The target is an (S)-ureidoglycine aminohydrolase cupin domain-containing protein from Actinomycetota.

Target sequence: MAVHGVEIWVDGANSAGIWQVSPGPSYFRQDENEVIYVLSGRMTVTPDGGEPLDVGAGDIAVFPLGWAGSWVIHETLRKVYITFG

Starting antibody Fv, with VH and VL each numbered sequentially: VH: QVQLVQSGAEVKKPGASVKVSCKASGYTFTGSFMNWMRQAPGQGLEWMGWINTDTGIPKYADKFQGRVTFTLDTSISTAYMELSRLRSDDTAVYYCARLAYKKSKGPDYWGQGTLVTVSS VL: DVVMTQSPLSLPVTLGQPASISCRSSQSLLFEHGRNYNHWYLQKPGQSPQLLIYKASNRASGVPDRFSGSGSGTDFTLKISRVEAEDVGVYYCMQDLQAPDTFGQGTKLEIK

A model of the two together, with the target as the first chain:
């Protein structure tokens, strides 16, 4: 998977920016709270012990601190993100 | 002071099971993953999996799926790893290691290790 | 599985001299928001591994500033600016971006 992006703003533990991920599977553990708004693309996220959820353009998703699970990117996913601590 | 104290060395026969304990102190036990690794004599480190200390949900490396079980007793801040159907190539030092949620750094504090010897 | 390949595997160093260990991953460890999911550990003789460097370049608490990490993507380097006797042991690079978490083969550092 390839990644690209820009961090637009940082203030201590808080940040905002744009991030893009090409297709592929990944496993991820959140070490910050993150809210995303998906600009384009599609993915399926499956929290450990939970059900898969499809996420695509126009959606907001929240990944609280300690969230762990799979992210399967189906179409290059471009998002606005906000992280906070 | 963060400390992980593991149970003592074990000698087992092939086909048996072993259960290693890992008691945590000096930090809030929840809000973390407890990792398990092993190291065969003279070899490198091998990840076995983790357990989420809030949810009790484990993740196992495929190699150990079906033979390993991670459990918790949060009332005594203790994690357990049980490995069944032991083979001679399971002889290793077994480590627990903490992975904090916040500002994740990879496993940062490790137990002292528990030698498990599997011999006929 | 992500393969972590260390070089060299044996590193004899004169006391007070610099040392450098490289680690290559079979897949990029660069992911969310520019972070590299590479870590470095030291296992001193008879001891458990201890964290030295996390997320490629950050020193863990209590680690002397003679240790530094660098690199991104697939290539990572641990440097010791002046080797001391207490630095003897086996150094492991590690990734935790893709399960299973994987370690390099280890680099044994010795004073010659």
């Amino acid at each position: 998977m390839a990644v690209h992006g820009v961090e637009i703003w940082v203030d201590g533990a808080n940040s905002a920016g744009i991030w893009q991920v090409s297709p592929g599977p990944s496993y991820f553990r959140q070490d910050e709270n993150e809210v995303i708004y998906v600009l384009s693309g599609r993915m399926t996220v499956t929290p450990d012990g939970g059900e898969p959820l499809d996420v695509g353009a126009g959606d907001i998703a929240v990944f609280p601190l300690g969230w762990a699970g799979s992210w399967v990117i189906h179409e290059t996913l471009r998002k606005v993100y906000i992280t906070f601590g | 002071q963060v400390q992980l104290v593991q149970s003592g060395a074990e000698v087992k026969k092939p086909g048996a099971s072993v259960k290693v304990s890992c008691k945590a102190s000096g930090y809030t036990f929840t809000g973390s993953f407890m990792n398990w690794m092993r190291q065969a004599p003279g070899q490198g480190l091998e990840w076995m999996g983790w357990i989420n200390t809030d949810t009790g949900i484990p993740k196992y490396a495929d190699k150990f799926q079906g033979r390993v079980t991670f459990t918790l007793d949060t009332s005594i801040s203790t994690a357990y790893m049980e490995l069944s159907r032991l083979r001679s190539d399971d002889t290793a030092v077994y480590y627990c290691a903490r992975l904090a949620y916040k500002k994740s750094k990879g496993p940062d504090y490790w137990g002292q290790g528990t030698l498990v010897t599997v011999s006929s | 599985d992500v393969v972590m390949t260390q070089s060299p595997l044996s590193l004899p160093v004169t006391l007070g001299q610099p040392a450098s260990i490289s680690c290559r991953s079979s897949q990029s460890l660069l992911f969310e928001h520019g972070r590299n999911y590479n870590h470095w550990y030291l296992q001193k003789p008879g001891q458990s591994p201890q964290l030295l460097i996390y997320k490629a370049s950050n020193r863990a608490s209590g680690v002397p500033d003679r240790f530094s990490g660098s690199g991104s993507g697939t290539d990572f380097t641990l440097k010791i600016s002046r080797v001391e006797a207490e630095d003897v042991g086996v150094y492991y690079c590690m990734q935790d971006l893709q399960a299973p978490d994987t370690f390099g083969q280890g680099t044994k550092l010795e004073i010659k």

None of these binders has been made or assayed; all structures and binding effects are predictions.

## Variant 1: VH S104F

VH S104, in CDR-H3, rests against target D31 and hydrogen-bonds to it through the backbone. With phenylalanine, computed binding holds steady, and the starting design remains the incumbent. The new residue keeps both interactions and reaches target R29, but VH L99 and VL D96 lose their packing against that arginine, so gain and loss may cancel.

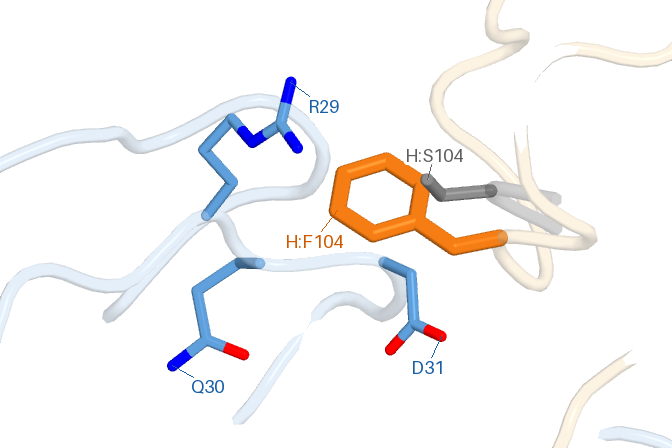
VH S104F, with the old side chain gray, the new one orange, and target R29, Q30 and D31 blue. Each close-up shows one of several predicted models, with close polar atoms joined by dashes; the description keeps to bonds found in a majority of the models.

## Variant 2: VH K103A

VH K103 shares a backbone-to-backbone hydrogen bond with target D31. The modelled interface is about as good with alanine, and the swap is not kept. Alanine only grazes D31, and backbone hydrogen bonds from VH S104 and VL D96 to the target also disappear, suggesting that these bonds contribute little.

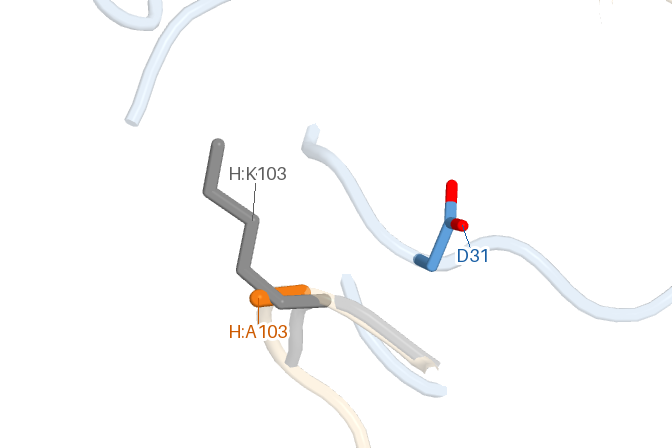
VH K103A beside target D31.

## Variant 3: VH K102Q and VL R35K

VH K102 lies against target L65, while VL R35 forms salt bridges with target D31 and E32. Together the swaps leave computed binding level, so the incumbent stays. Glutamine still meets L65 and lysine keeps both bridges, which probably explains the tolerance.

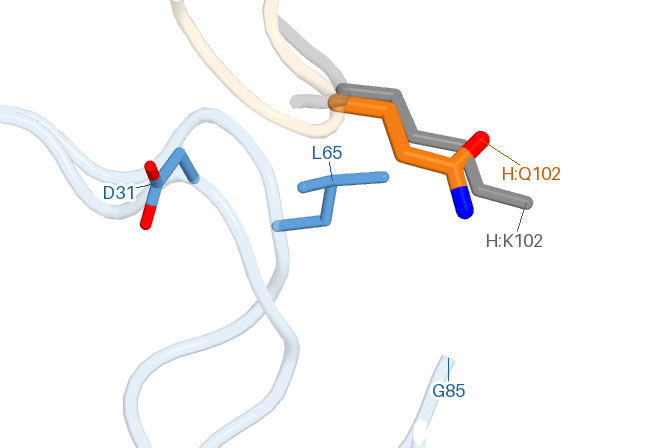
VH K102Q with target D31, L65 and G85.

## Variant 4: VL H33K

VL H33, in CDR-L1, touches target W19 and Y81 and hydrogen-bonds to target E34 and K79. The swap is predicted to stabilize the complex, and this variant becomes the incumbent.

Lysine finds different partners on the target: it hydrogen-bonds to the G12 and A13 backbone, leans on S15, forms a salt bridge with E32 and makes a backbone hydrogen bond with Y81. VL F31 and E32 gain contact with target W19, while VH K103 and S104 lose their backbone bonds to target D31. A long, flexible side chain with a hydrogen-bond donor at its tip seems to reach polar groups that histidine cannot.

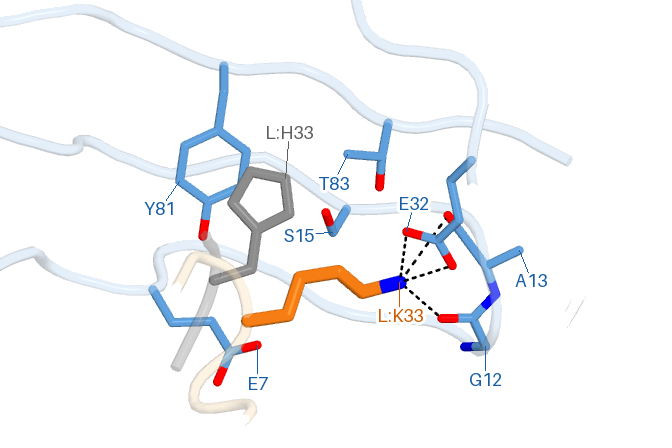
VL H33K, with the old binder laid onto the new pose, among target E7, G12, A13, S15, E32, Y81 and T83.

## Variant 5: VH Y101L

VH Y101 covers target L65 and G66. With leucine, the modelled interface neither improves nor deteriorates, and tyrosine stays. Leucine touches only G66, so the ring's contact with L65 appears dispensable.

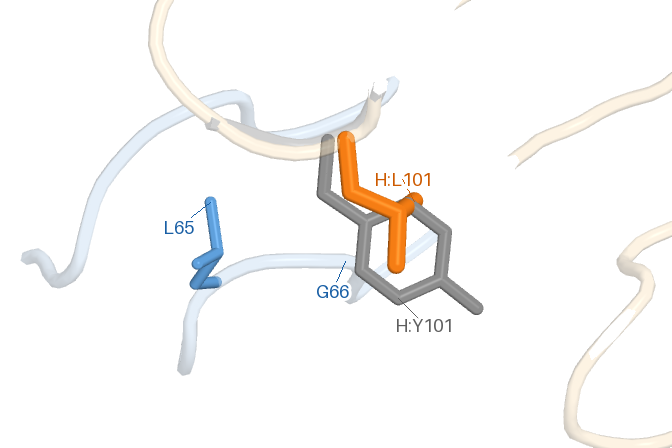
VH Y101L next to target L65 and G66.

## Variant 6: VH K102V

The lysine at VH 102 contacts target L65. Computed binding goes down with valine, and the swap is dropped. Valine still touches L65, so the contacts do not explain the loss. Since glutamine is tolerated in variant 3, this loop position may prefer a long polar side chain to a short, branched hydrophobic one.

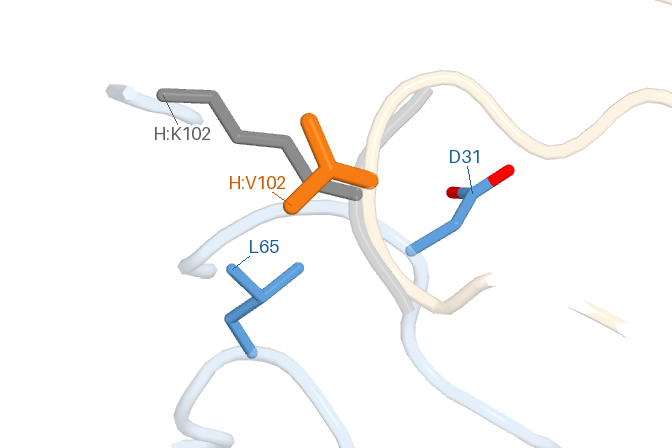
VH K102V with target D31 and L65.

## Variant 7: VL Y37H

VL Y37 hydrogen-bonds to target D31 in the incumbent. Histidine is predicted to leave the complex about as stable and is not adopted. It makes no lasting contact with the target, while VL L30 regains contact with target V3. The tyrosine's hydrogen bond looks nonessential.

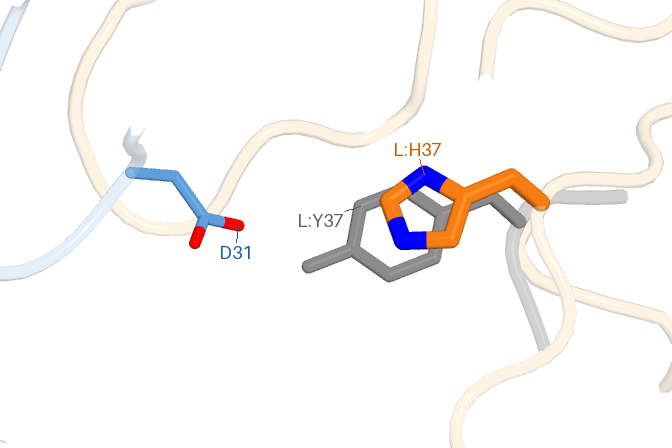
VL Y37H near target D31.

## Variant 8: VH Y101F and VL F31Y

VH Y101 sits on target L65 and G66, and VL F31 lies against target W19 and F28. The modelled interface improves, and both swaps pass into the incumbent.

VH F101 keeps the same partners. VL Y31 stays on target W19 and adds a hydrogen bond to target K79. A hydroxyl suits a site where aromatic and charged residues meet, so this bond is a plausible cause, but neither swap is tried alone and the gain belongs to the pair.

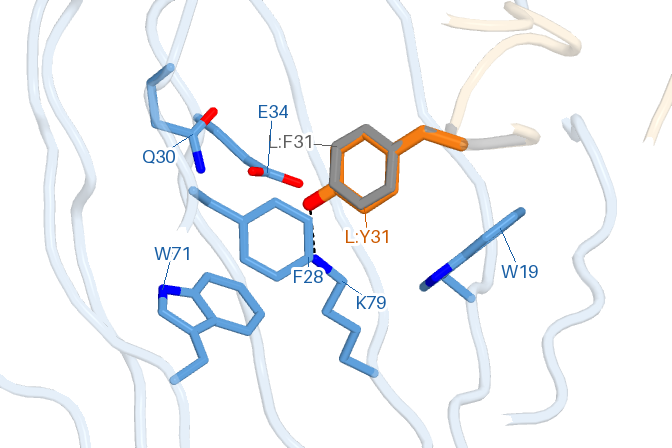
VL F31Y among target W19, F28, Q30, E34, W71 and K79.

## Variant 9: VL K55Y

VL K55, in CDR-L2, forms a salt bridge with target D31. Computed binding is essentially unchanged by the swap, so lysine remains. Tyrosine hydrogen-bonds to the same aspartate, which suggests that a neutral donor can stand in for the charge.

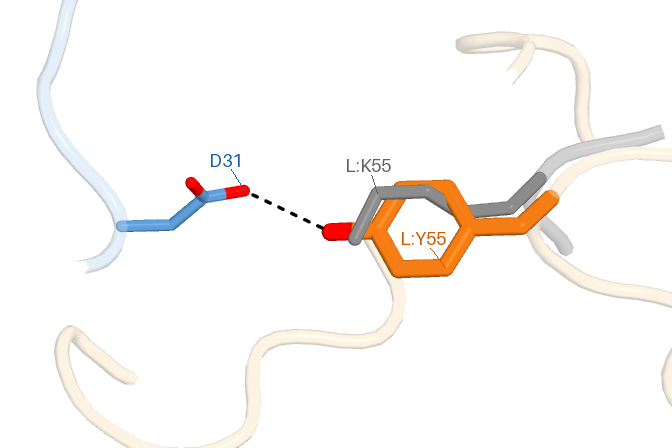
VL K55Y beside target D31.

## Variant 10: VL E32F and VL Y37R

VL E32 touches target W19 and Y81 and forms a salt bridge with target K79, though it lies near the like-charged target E34. VL Y37 contacts and hydrogen-bonds to target D31. The pair is predicted to destabilize the complex severely and is discarded.

Phenylalanine spreads over target W19, E34, Y81 and T83, while arginine only brushes target R29 and D31. The salt bridge is gone, and VL Y31 loses its hold on target W19 and K79. Stripping K79 of both polar partners may be costly, as may placing a positive charge near R29; the two effects cannot be separated here.

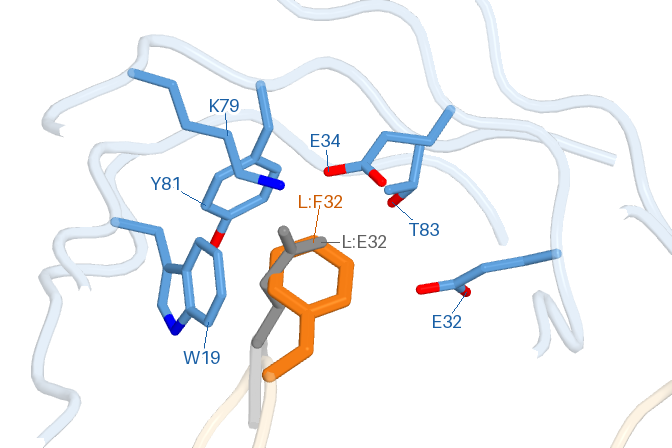
VL E32F among target W19, E32, E34, K79, Y81 and T83.

## Variant 11: VL Y37E

This swap replaces the tyrosine bonded to target D31 and leaves VL E32 in place. The modelled interface deteriorates, so the incumbent stands. Glutamate scarcely reaches target R29, and hydrogen bonds from VL Y31 to target K79 and from VL K33 to target A13 are lost. Because histidine gives up the D31 bond without penalty, the likelier cause is a negative charge near that aspartate, unsettling CDR-L1.

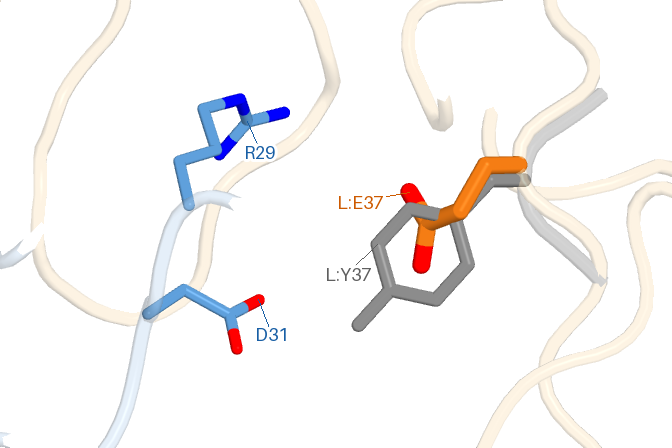
VL Y37E with target R29 and D31.

## Variant 12: VH L99I and VL K33Q

VH L99 rests against target R29, and VL K33 engages target G12, A13, S15 and E32. Computed binding stays about the same, and neither swap is retained. Isoleucine makes only glancing contact with R29. Glutamine lacks the salt bridge but hydrogen-bonds to target S15, T83 and the A13 backbone, hinting that reach and hydrogen bonding matter more than charge at VL 33.

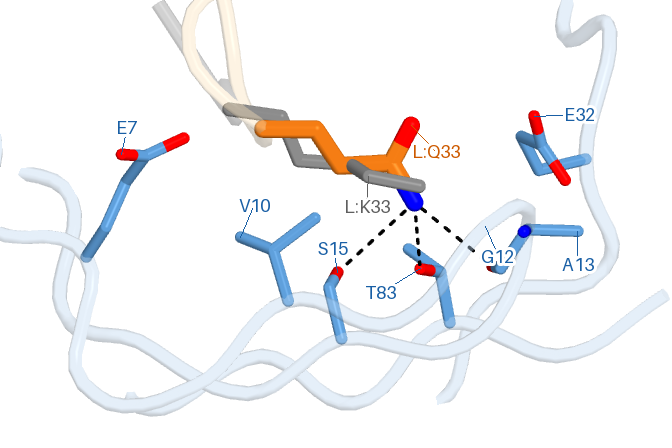
VL K33Q among target E7, V10, G12, A13, S15, E32 and T83.

## Variant 13: VL A99W

VL A99, in CDR-L3, nestles against target Y27, and their backbones share a hydrogen bond. Tryptophan is predicted to destabilize the complex, so alanine stays. The indole still touches Y27, but the backbone bond is lost, as is the bond from VL Y37 to target D31. Its bulk probably holds the loop away from the target strand.

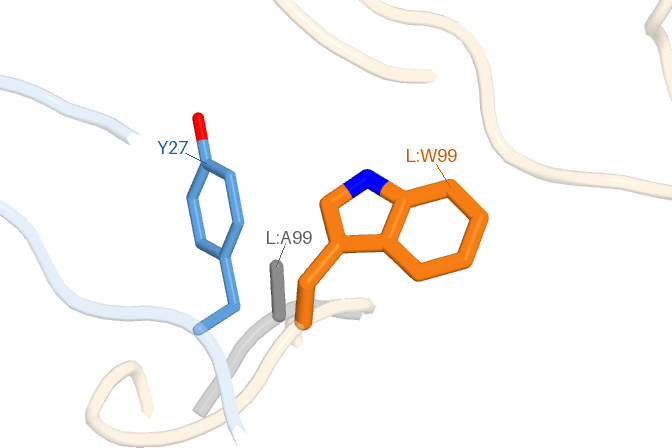
VL A99W beside target Y27.

## Variant 14: VL D96E

VL D96 forms a salt bridge with target R29. The swap makes no clear difference to the modelled interface and is set aside. Glutamate preserves the bridge, so either length of acidic side chain seems to serve.

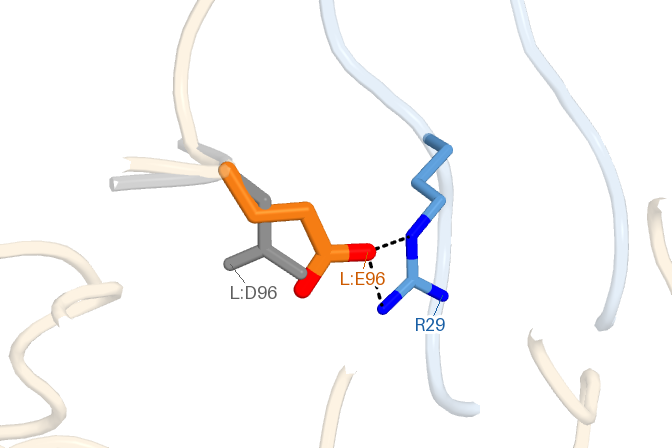
VL D96E facing target R29.

## Variant 15: VL D101I

VL D101, in CDR-L3, has no persistent contact with the target. Computed binding goes up with isoleucine, making this variant the incumbent. Isoleucine also stays clear of the target, and VH W50 loses contact with target Y27, so the contacts do not account for the gain. An indirect effect on loop shape or VH–VL packing is possible.

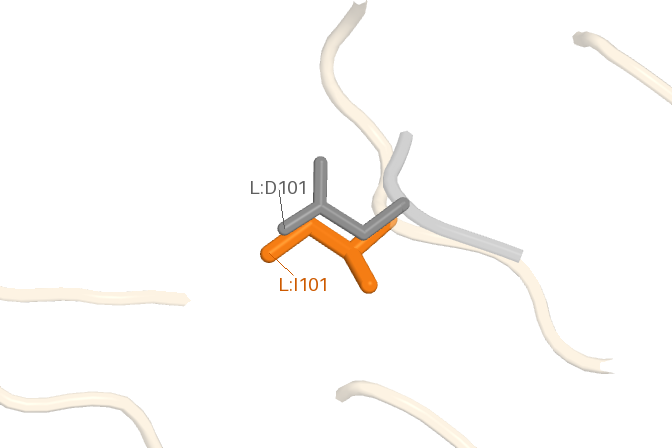
VL D101I, with no target residue close enough to be drawn.

## The resulting design

The best design overall carries VH Y101F and VL F31Y, H33K and D101I. Its computed binding is far above that of the start, and its interface is predicted with confidence.

Final sequence: VH: QVQLVQSGAEVKKPGASVKVSCKASGYTFTGSFMNWMRQAPGQGLEWMGWINTDTGIPKYADKFQGRVTFTLDTSISTAYMELSRLRSDDTAVYYCARLAFKKSKGPDYWGQGTLVTVSS VL: DVVMTQSPLSLPVTLGQPASISCRSSQSLLYEKGRNYNHWYLQKPGQSPQLLIYKASNRASGVPDRFSGSGSGTDFTLKISRVEAEDVGVYYCMQDLQAPITFGQGTKLEIK

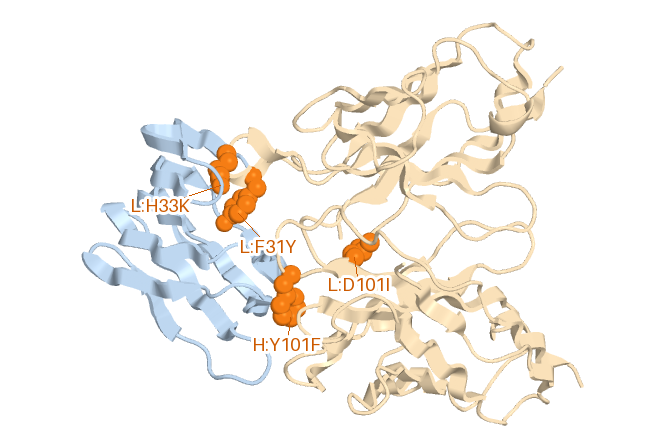
The whole final complex, with the target pale blue, the binder pale orange and side chains that differ from the start as orange spheres.

## What this target wants

The predictions favor a CDR-L1 that combines packing with polar bonds. Tyrosine at VL 31 and glutamate at VL 32 both lie against target W19 and engage target K79. VL 33 suits a long hydrogen-bond donor, lysine or apparently glutamine, reaching the target's G12–S15 stretch.

In the model, target R29 is flanked by VH F33, W50 and L99 and paired with an acid at VL 96. Target D31 takes polar partners at VL 37, VL 55 and VH 104, each with some latitude. The predictions also favor small alanine at VL 99 beside target Y27, a hydrophobic face at VH 101 over target G66, a long polar residue at VH 102, and isoleucine over aspartate at VL 101.

They disfavor valine at VH 102, glutamate at VL 37, tryptophan at VL 99 and, most strongly, VL E32F combined with Y37R.